User: The target is a DHHA1 domain-containing protein from a Bacteroidales bacterium.

Target sequence: MGMALNERMTVLSELRTAYISLTKKDLTDFNHVKGDTEGFVNLPLSIKGINFSVLFIEKDNFVKLSFRSRGRFPVNEFASKYFAGGGHRNASGGESYDTLENTIKYFLKVLEENADRLKNVF

Starting minibinder: SLSDEDFRALAQAIVESYGEDSDEGDKILEMIEDPDADPATILKALKELFKDSPIVQLFLKILEEQ

Here is the predicted structure of the unmutated complex.
């Protein structure tokens, strides 16, 4: 069991960022659900001081990412640069063709490369 | 791990995003604002309010574990 799989939700207050990860087991333990888990990405933005939220969803052969931001951090540029994605300035998606654990590790590396932009939101 | 303040913000967001107007939801919102209400009691109330919502139950499980 990878260490990253025990961090289902993480708040990085110093980077104004929170993220949630859902494993394939989480998804298969559900009964069939008409709605979806995409809405989870919005919930961490309710935390005071959090301006960037990321949801990782483990799929069979890749990880689907959803990005949401509040304020000036442009998640479409972040998604495009690092995760083969895009979308709107405050709501974007992406993909990673790697394991969930490696995807989160890569995300954390590139998040630190953007630390100044993440900390300097107003 | 979540601070008490962060937990309460998430609990409020769950009720506002997934809840319908109800006396039970209003009582949970009051508990969230009450600094003496402990997080475990709030979480238990959320599990009952949303007992028929598998999607909310998944999020509450995540919140409880971390």

Advisor: All structures and outcomes here are computed, so the verdicts reflect predicted interface scores, not measured affinities.

User: How does the first candidate, with binder mutations A9G and I55L, compare with the start?

Advisor: It is inferior by the score. In helix 4, L55 keeps the packing on target T37 and F40 and adds D36. In helix 1, G9 loses a faint touch on target I47. Glycine may loosen that helix, but the two effects cannot be separated.

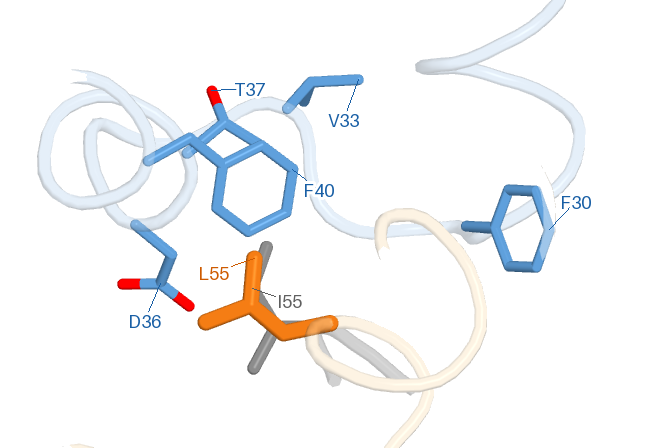
I55L near target D36, T37 and F40, with the old side chain gray, the new one orange and target residues blue. Dashes in these pictures mark polar contacts in a single prediction; the text goes by what most predictions agree on, which may be fewer bonds.

User: What about V15L, P54G and I55M?

Advisor: The score is about level, so the start remains the running best. Position 15 has no steady contact either way, G54 still grazes target F30, and M55 adds target G35 while keeping T37 and F40.

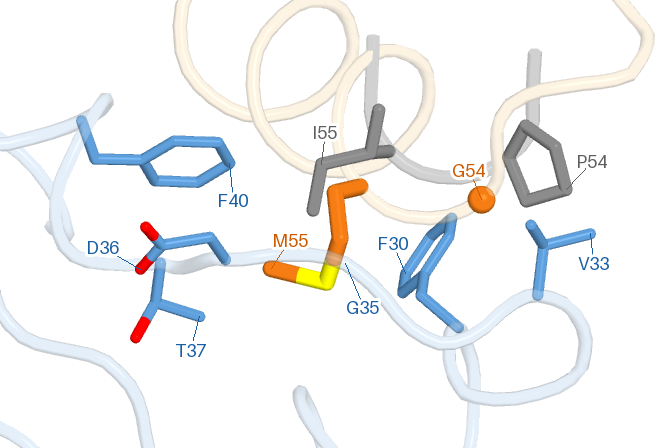
I55M and P54G beside target F30, G35, T37 and F40.

User: And D6F with F59W?

Advisor: This candidate is far inferior by the score. F6, in helix 1, adds target M9 and V11 to its I47 contact, while W59, in helix 4, adds target G39 and P44. Binder Y18 and I55, however, lose target L43 and T37, respectively. The larger rings may displace their neighbors.

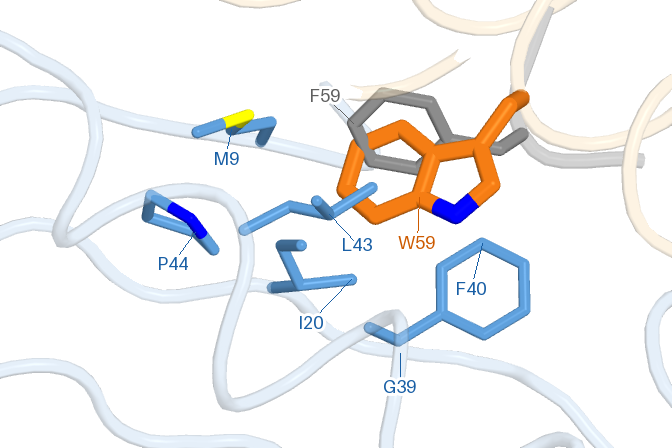
F59W among target I20, G39, F40, L43 and P44.

User: What do L2V and Q66W do at the chain ends?

Advisor: They make the design inferior by the score. V2 loses a light touch on target V11. W66 packs on target M9 and V11 and hydrogen-bonds to the M9 backbone, so the contacts offer no clear explanation.

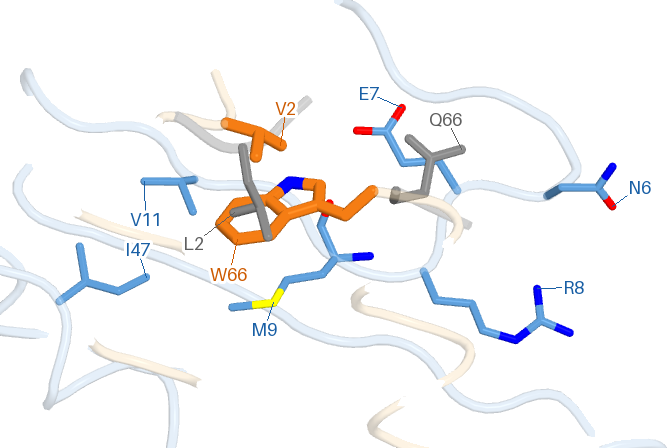
Q66W and L2V near target R8, M9 and V11.

User: How do E5D, P54G and F59M fare?

Advisor: The candidate is superior by the score and becomes the running best. M59 keeps target F40 and L43, trading I20 for G39, and binder I14 now reaches L43. D5 and G54 lose only marginal contacts. Flexible methionine may fit this hydrophobic patch better than a rigid ring, though it is not tested alone.

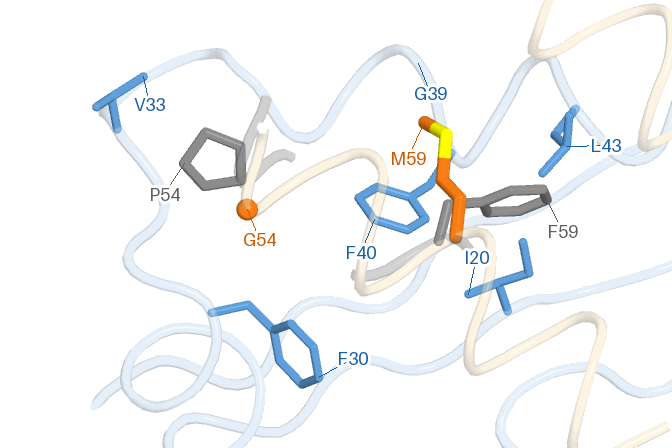
F59M and P54G with target I20, F30, G39, F40 and L43.

User: What happens when D6F, A9I and E65D are added?

Advisor: The result is far inferior by the score. F6 and I9 add packing around target V11, S46 and I47, but in helix 4, D65 loses the salt bridge that E65 makes with target R8. Aspartate keeps the charge yet probably lacks the reach. D6F, now in two poor candidates, may also contribute.

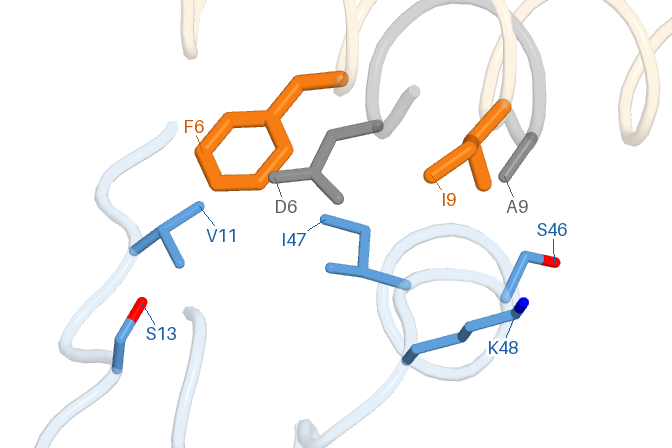
D6F and A9I beside target V11, S46 and I47.

User: And I62Q with E64L, both in helix 4?

Advisor: By the score, they roughly tie with the running best, which stays. Q62 gives up packing on target M9 and F40 but reaches I20 and L22 and hydrogen-bonds to the E7 and M9 backbones. Polar contacts seem to compensate for lost hydrophobic ones. Position 64 has no steady contact either way.

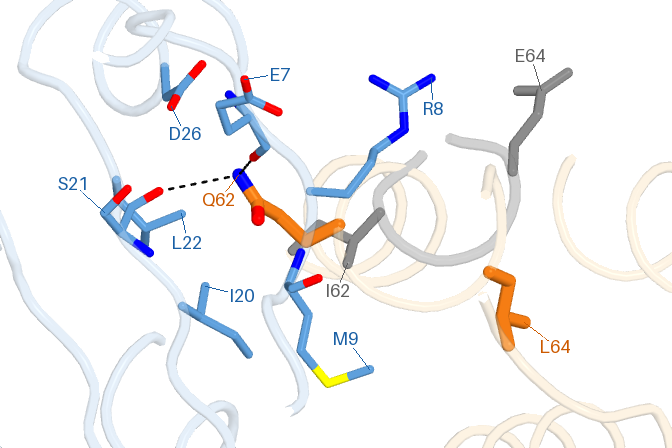
I62Q and E64L near target E7, R8, M9, I20 and L22.

User: What about A9S and K61D?

Advisor: Again the score hardly moves, and neither is kept. S9 brushes target S46 as alanine does. In helix 4, K61 lies close to the likewise positive target R8. D61 removes that pairing and retains target F30, but forms no salt bridge.

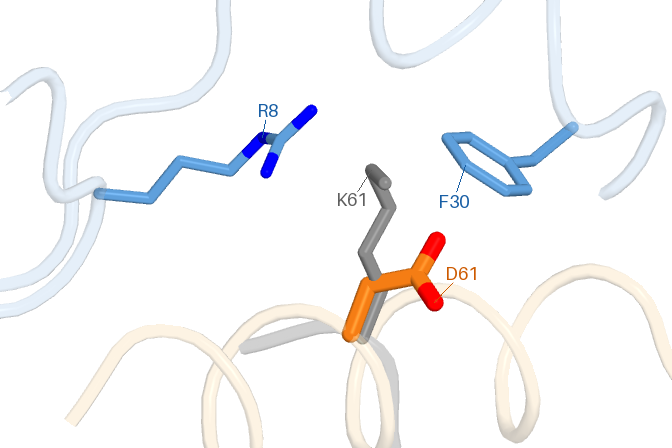
K61D beside target R8 and F30.

User: How does I14Y with M59W turn out?

Advisor: It is far inferior by the score. Binder I14, in helix 1, and M59 both lie against target L43, and two large rings there may overcrowd the site. The candidate has no reliably predicted pose, so that remains a guess.

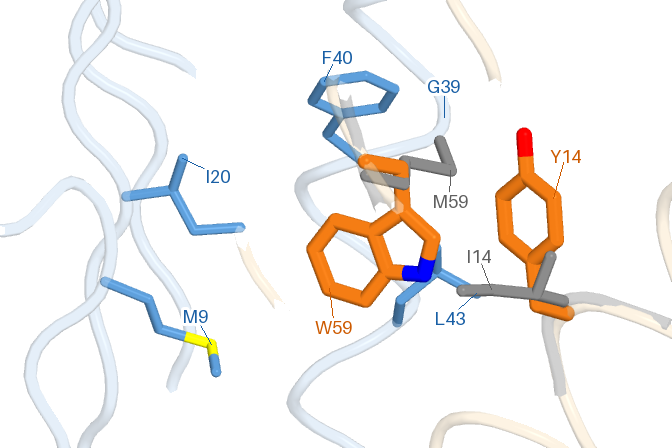
M59W and I14Y with target G39, F40 and L43.

User: And A13M with E64L?

Advisor: This pair is also far inferior by the score. M13, in helix 1, turns light touches on target L43 and S46 into packing, while binder Q57 and K61 lose target F30. E64L makes no steady contact and appears in an earlier tie, so suspicion falls on M13, which may disturb how helix 4 sits.

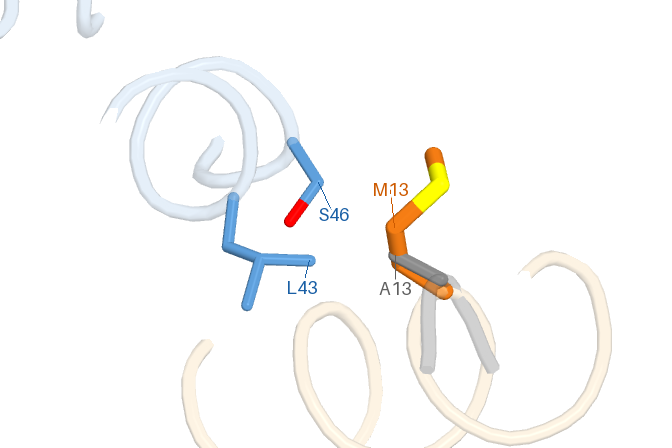
A13M beside target L43 and S46.

User: What comes of L10V and A13H in helix 1?

Advisor: A candidate superior by the score, and the new running best. V10 has only light contact with target L43 and I47, where leucine packs against both, while H13 takes up packing on L43. Binder D6 gains a hydrogen bond to the target K48 backbone. The smaller valine may make room for histidine, so the benefit could depend on the pairing.

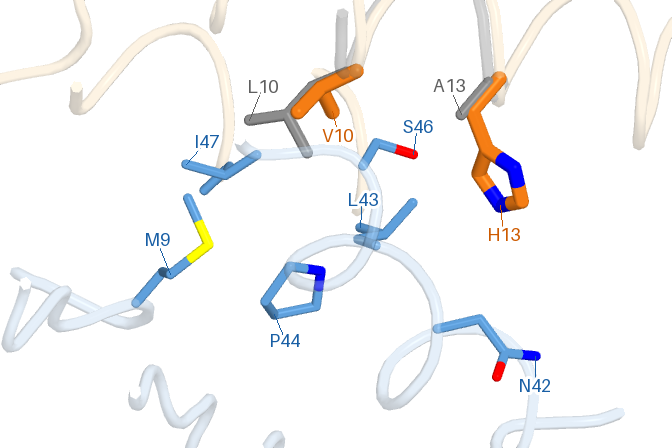
L10V and A13H near target L43, S46 and I47.

User: What about E33D and I55M?

Advisor: They leave the score essentially unchanged and are not carried forward. Position 33, in helix 2, has no steady target contact. M55 loses target N31 but holds F40, again appearing an acceptable substitute for isoleucine.

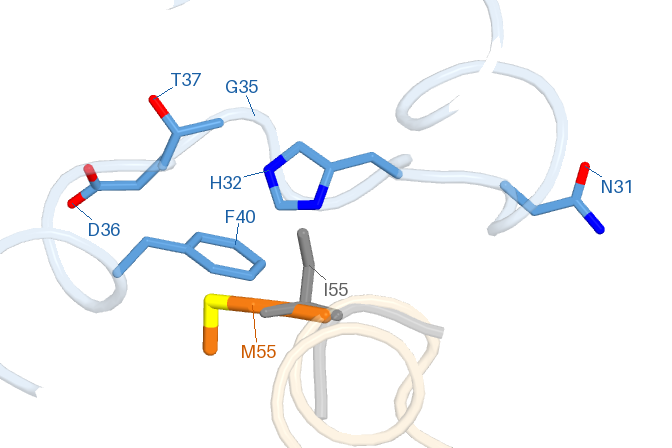
I55M near target N31, G35 and F40.

User: And I14L with K61R?

Advisor: By the score, this candidate is far inferior. L14 still meets target L43, and R61 keeps target F30 while leaving R8. Binder D6 loses its bond to target K48, but that also happens in the preceding tie, so the contacts do not explain the drop.

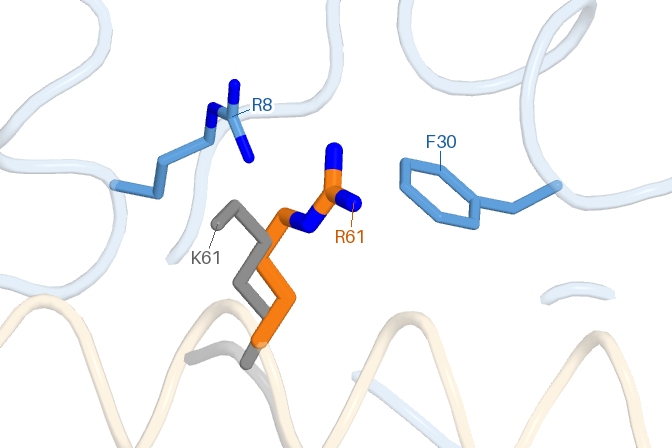
K61R beside target R8 and F30.

User: How do L58T and E65G fare in helix 4?

Advisor: The design is inferior by the score, and its pose shifts. L58 spans target R8, L22, F30 and F40, whereas the smaller, polar T58 keeps only the two phenylalanines. G65 forfeits both the salt bridge and a backbone hydrogen bond with target R8. Either loss could unsettle the helix.

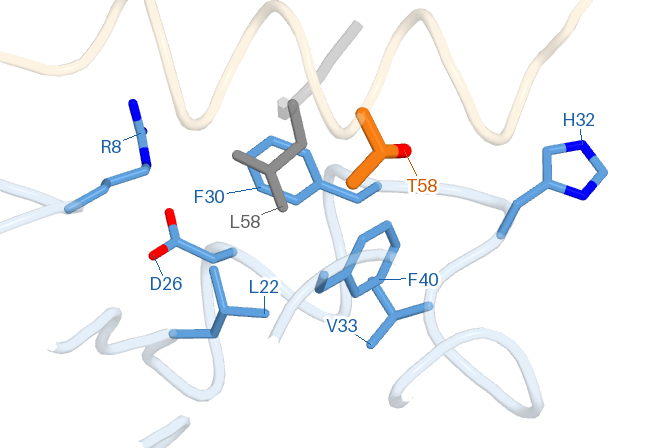
L58T among target R8, L22, F30 and F40.

User: What about I55Y and I62V?

Advisor: That combination is inferior by the score. Y55 keeps target F40, loses N31 and hydrogen-bonds to the G39 backbone. V62 retains isoleucine's partners and adds target I20. Little is visibly lost at either position, so the cause is unclear.

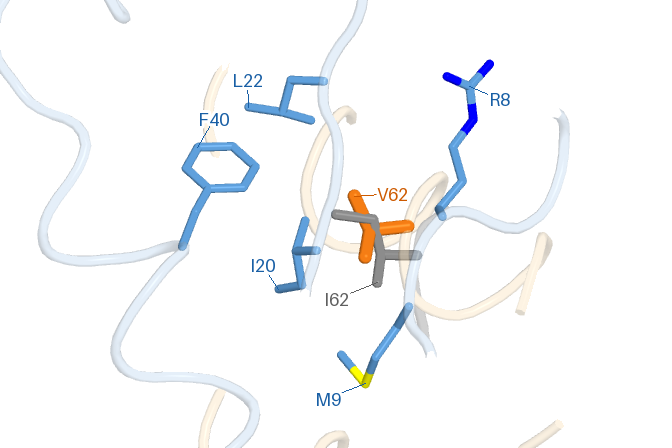
I62V among target R8, M9, I20 and F40.

User: And P39R with K61A?

Advisor: Superior by the score, this candidate becomes the running best. Position 39, in helix 3, has no steady target contact before or after. A61 still packs on target F30 without placing a positive charge beside R8. That relief may help, but K61D also offers it and only ties, so alanine's small size, its helix preference or an indirect effect of R39 may matter.

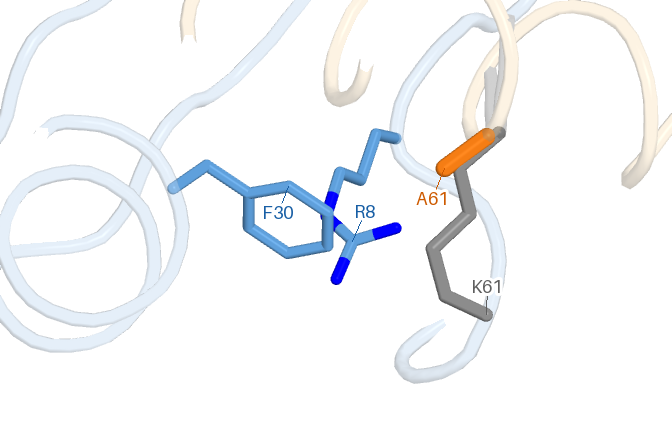
K61A next to target R8 and F30.

User: What do L58V and E65T do?

Advisor: They leave the design far inferior by the score. V58 no longer reaches target R8 or L22, and T65 loses its hold on target E7 and R8. Both are shorter, beta-branched residues, which also tend to suit a helix less well.

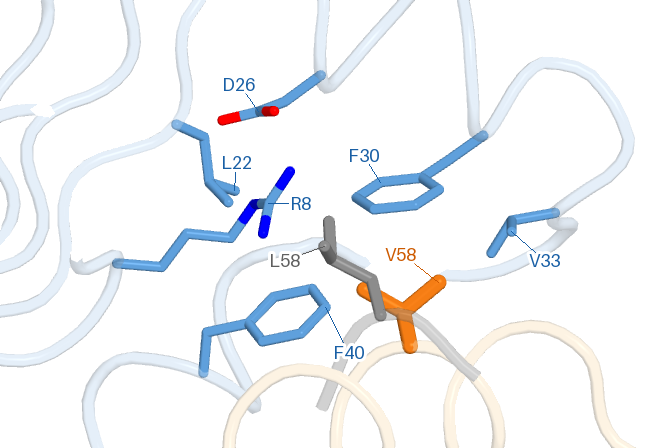
L58V with target R8, L22, F30 and F40.

User: How about Y18F, I55L and L58Y?

Advisor: The trio is far inferior by the score. F18, in helix 1, loses a slight touch on target G39, and L55 trades target N31 and G35 for F30. Y58, though larger, loses target R8 and L22 just as the smaller replacements do, suggesting that leucine's shape matters.

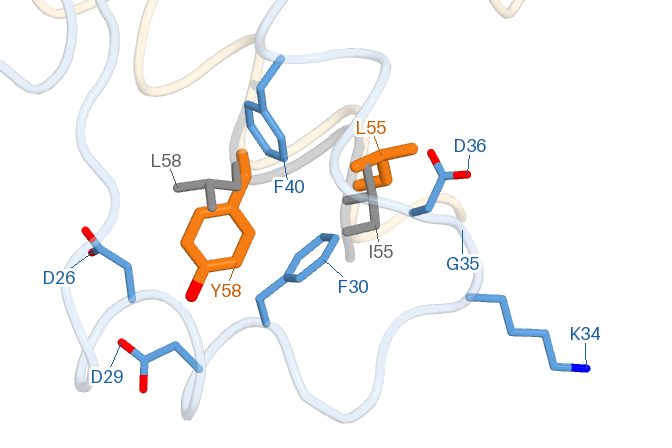
L58Y and I55L near target F30, G35 and F40.

User: And M59F with E65R?

Advisor: It comes out far inferior by the score. F59 regains target I20 at the expense of G39. R65 loses the salt bridge and hydrogen bond with target R8, plausibly because the two arginines repel, and only grazes target A4. Restoring phenylalanine may cost something too.

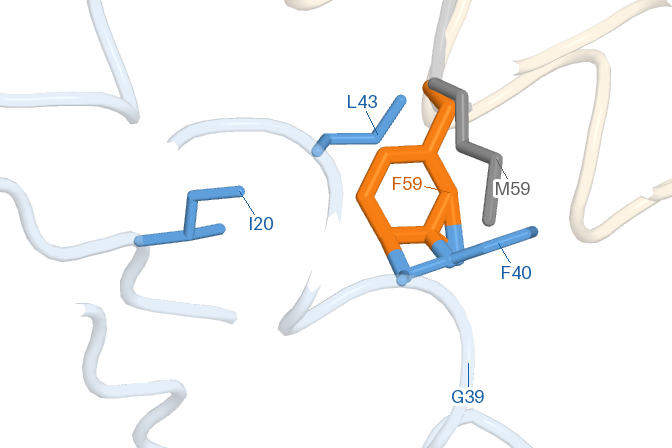
M59F among target I20, G39, F40 and L43.

User: Which design is best overall?

Advisor: The one carrying E5D, L10V, A13H, P39R, P54G, F59M and K61A. It is far superior to the start by the score, and its interface is predicted with confidence.

Final sequence: SLSDDDFRAVAQHIVESYGEDSDEGDKILEMIEDPDADRATILKALKELFKDSGIVQLMLAILEEQ

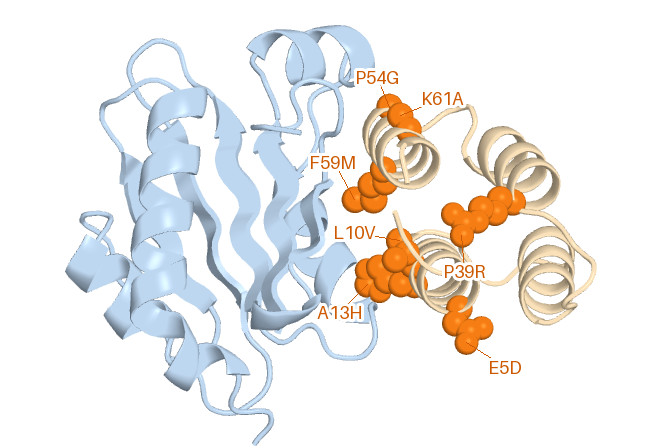
The final complex, with the target pale blue, the binder pale orange and side chains that differ from the start as orange spheres.

User: What does this target want from a binder?

Advisor: The predictions favor a hydrophobic face on helix 4 against target F30, F40 and L43. That means isoleucine or methionine at binder position 55, leucine at 58 to reach target R8 and L22 as well, and methionine at 59. I62 covers target R8, M9 and F40, although glutamine bonding to the target backbone appears tolerated.

Around target R8, they favor glutamate at binder position 65 for its charge and reach, and a small, neutral alanine at 61. Binder Q66 adds a hydrogen bond to the target M9 backbone. On helix 1, they favor D6 and V10 against target I47, with H13 and I14 on target L43.

They disfavor shortening or reversing the charge of binder E65, replacing L58, and placing bulky aromatics at 6, 14, 55, 59 or 66. Because the mutations come in groups, these preferences are inferences, and additional contacts alone do not ensure a better predicted interface.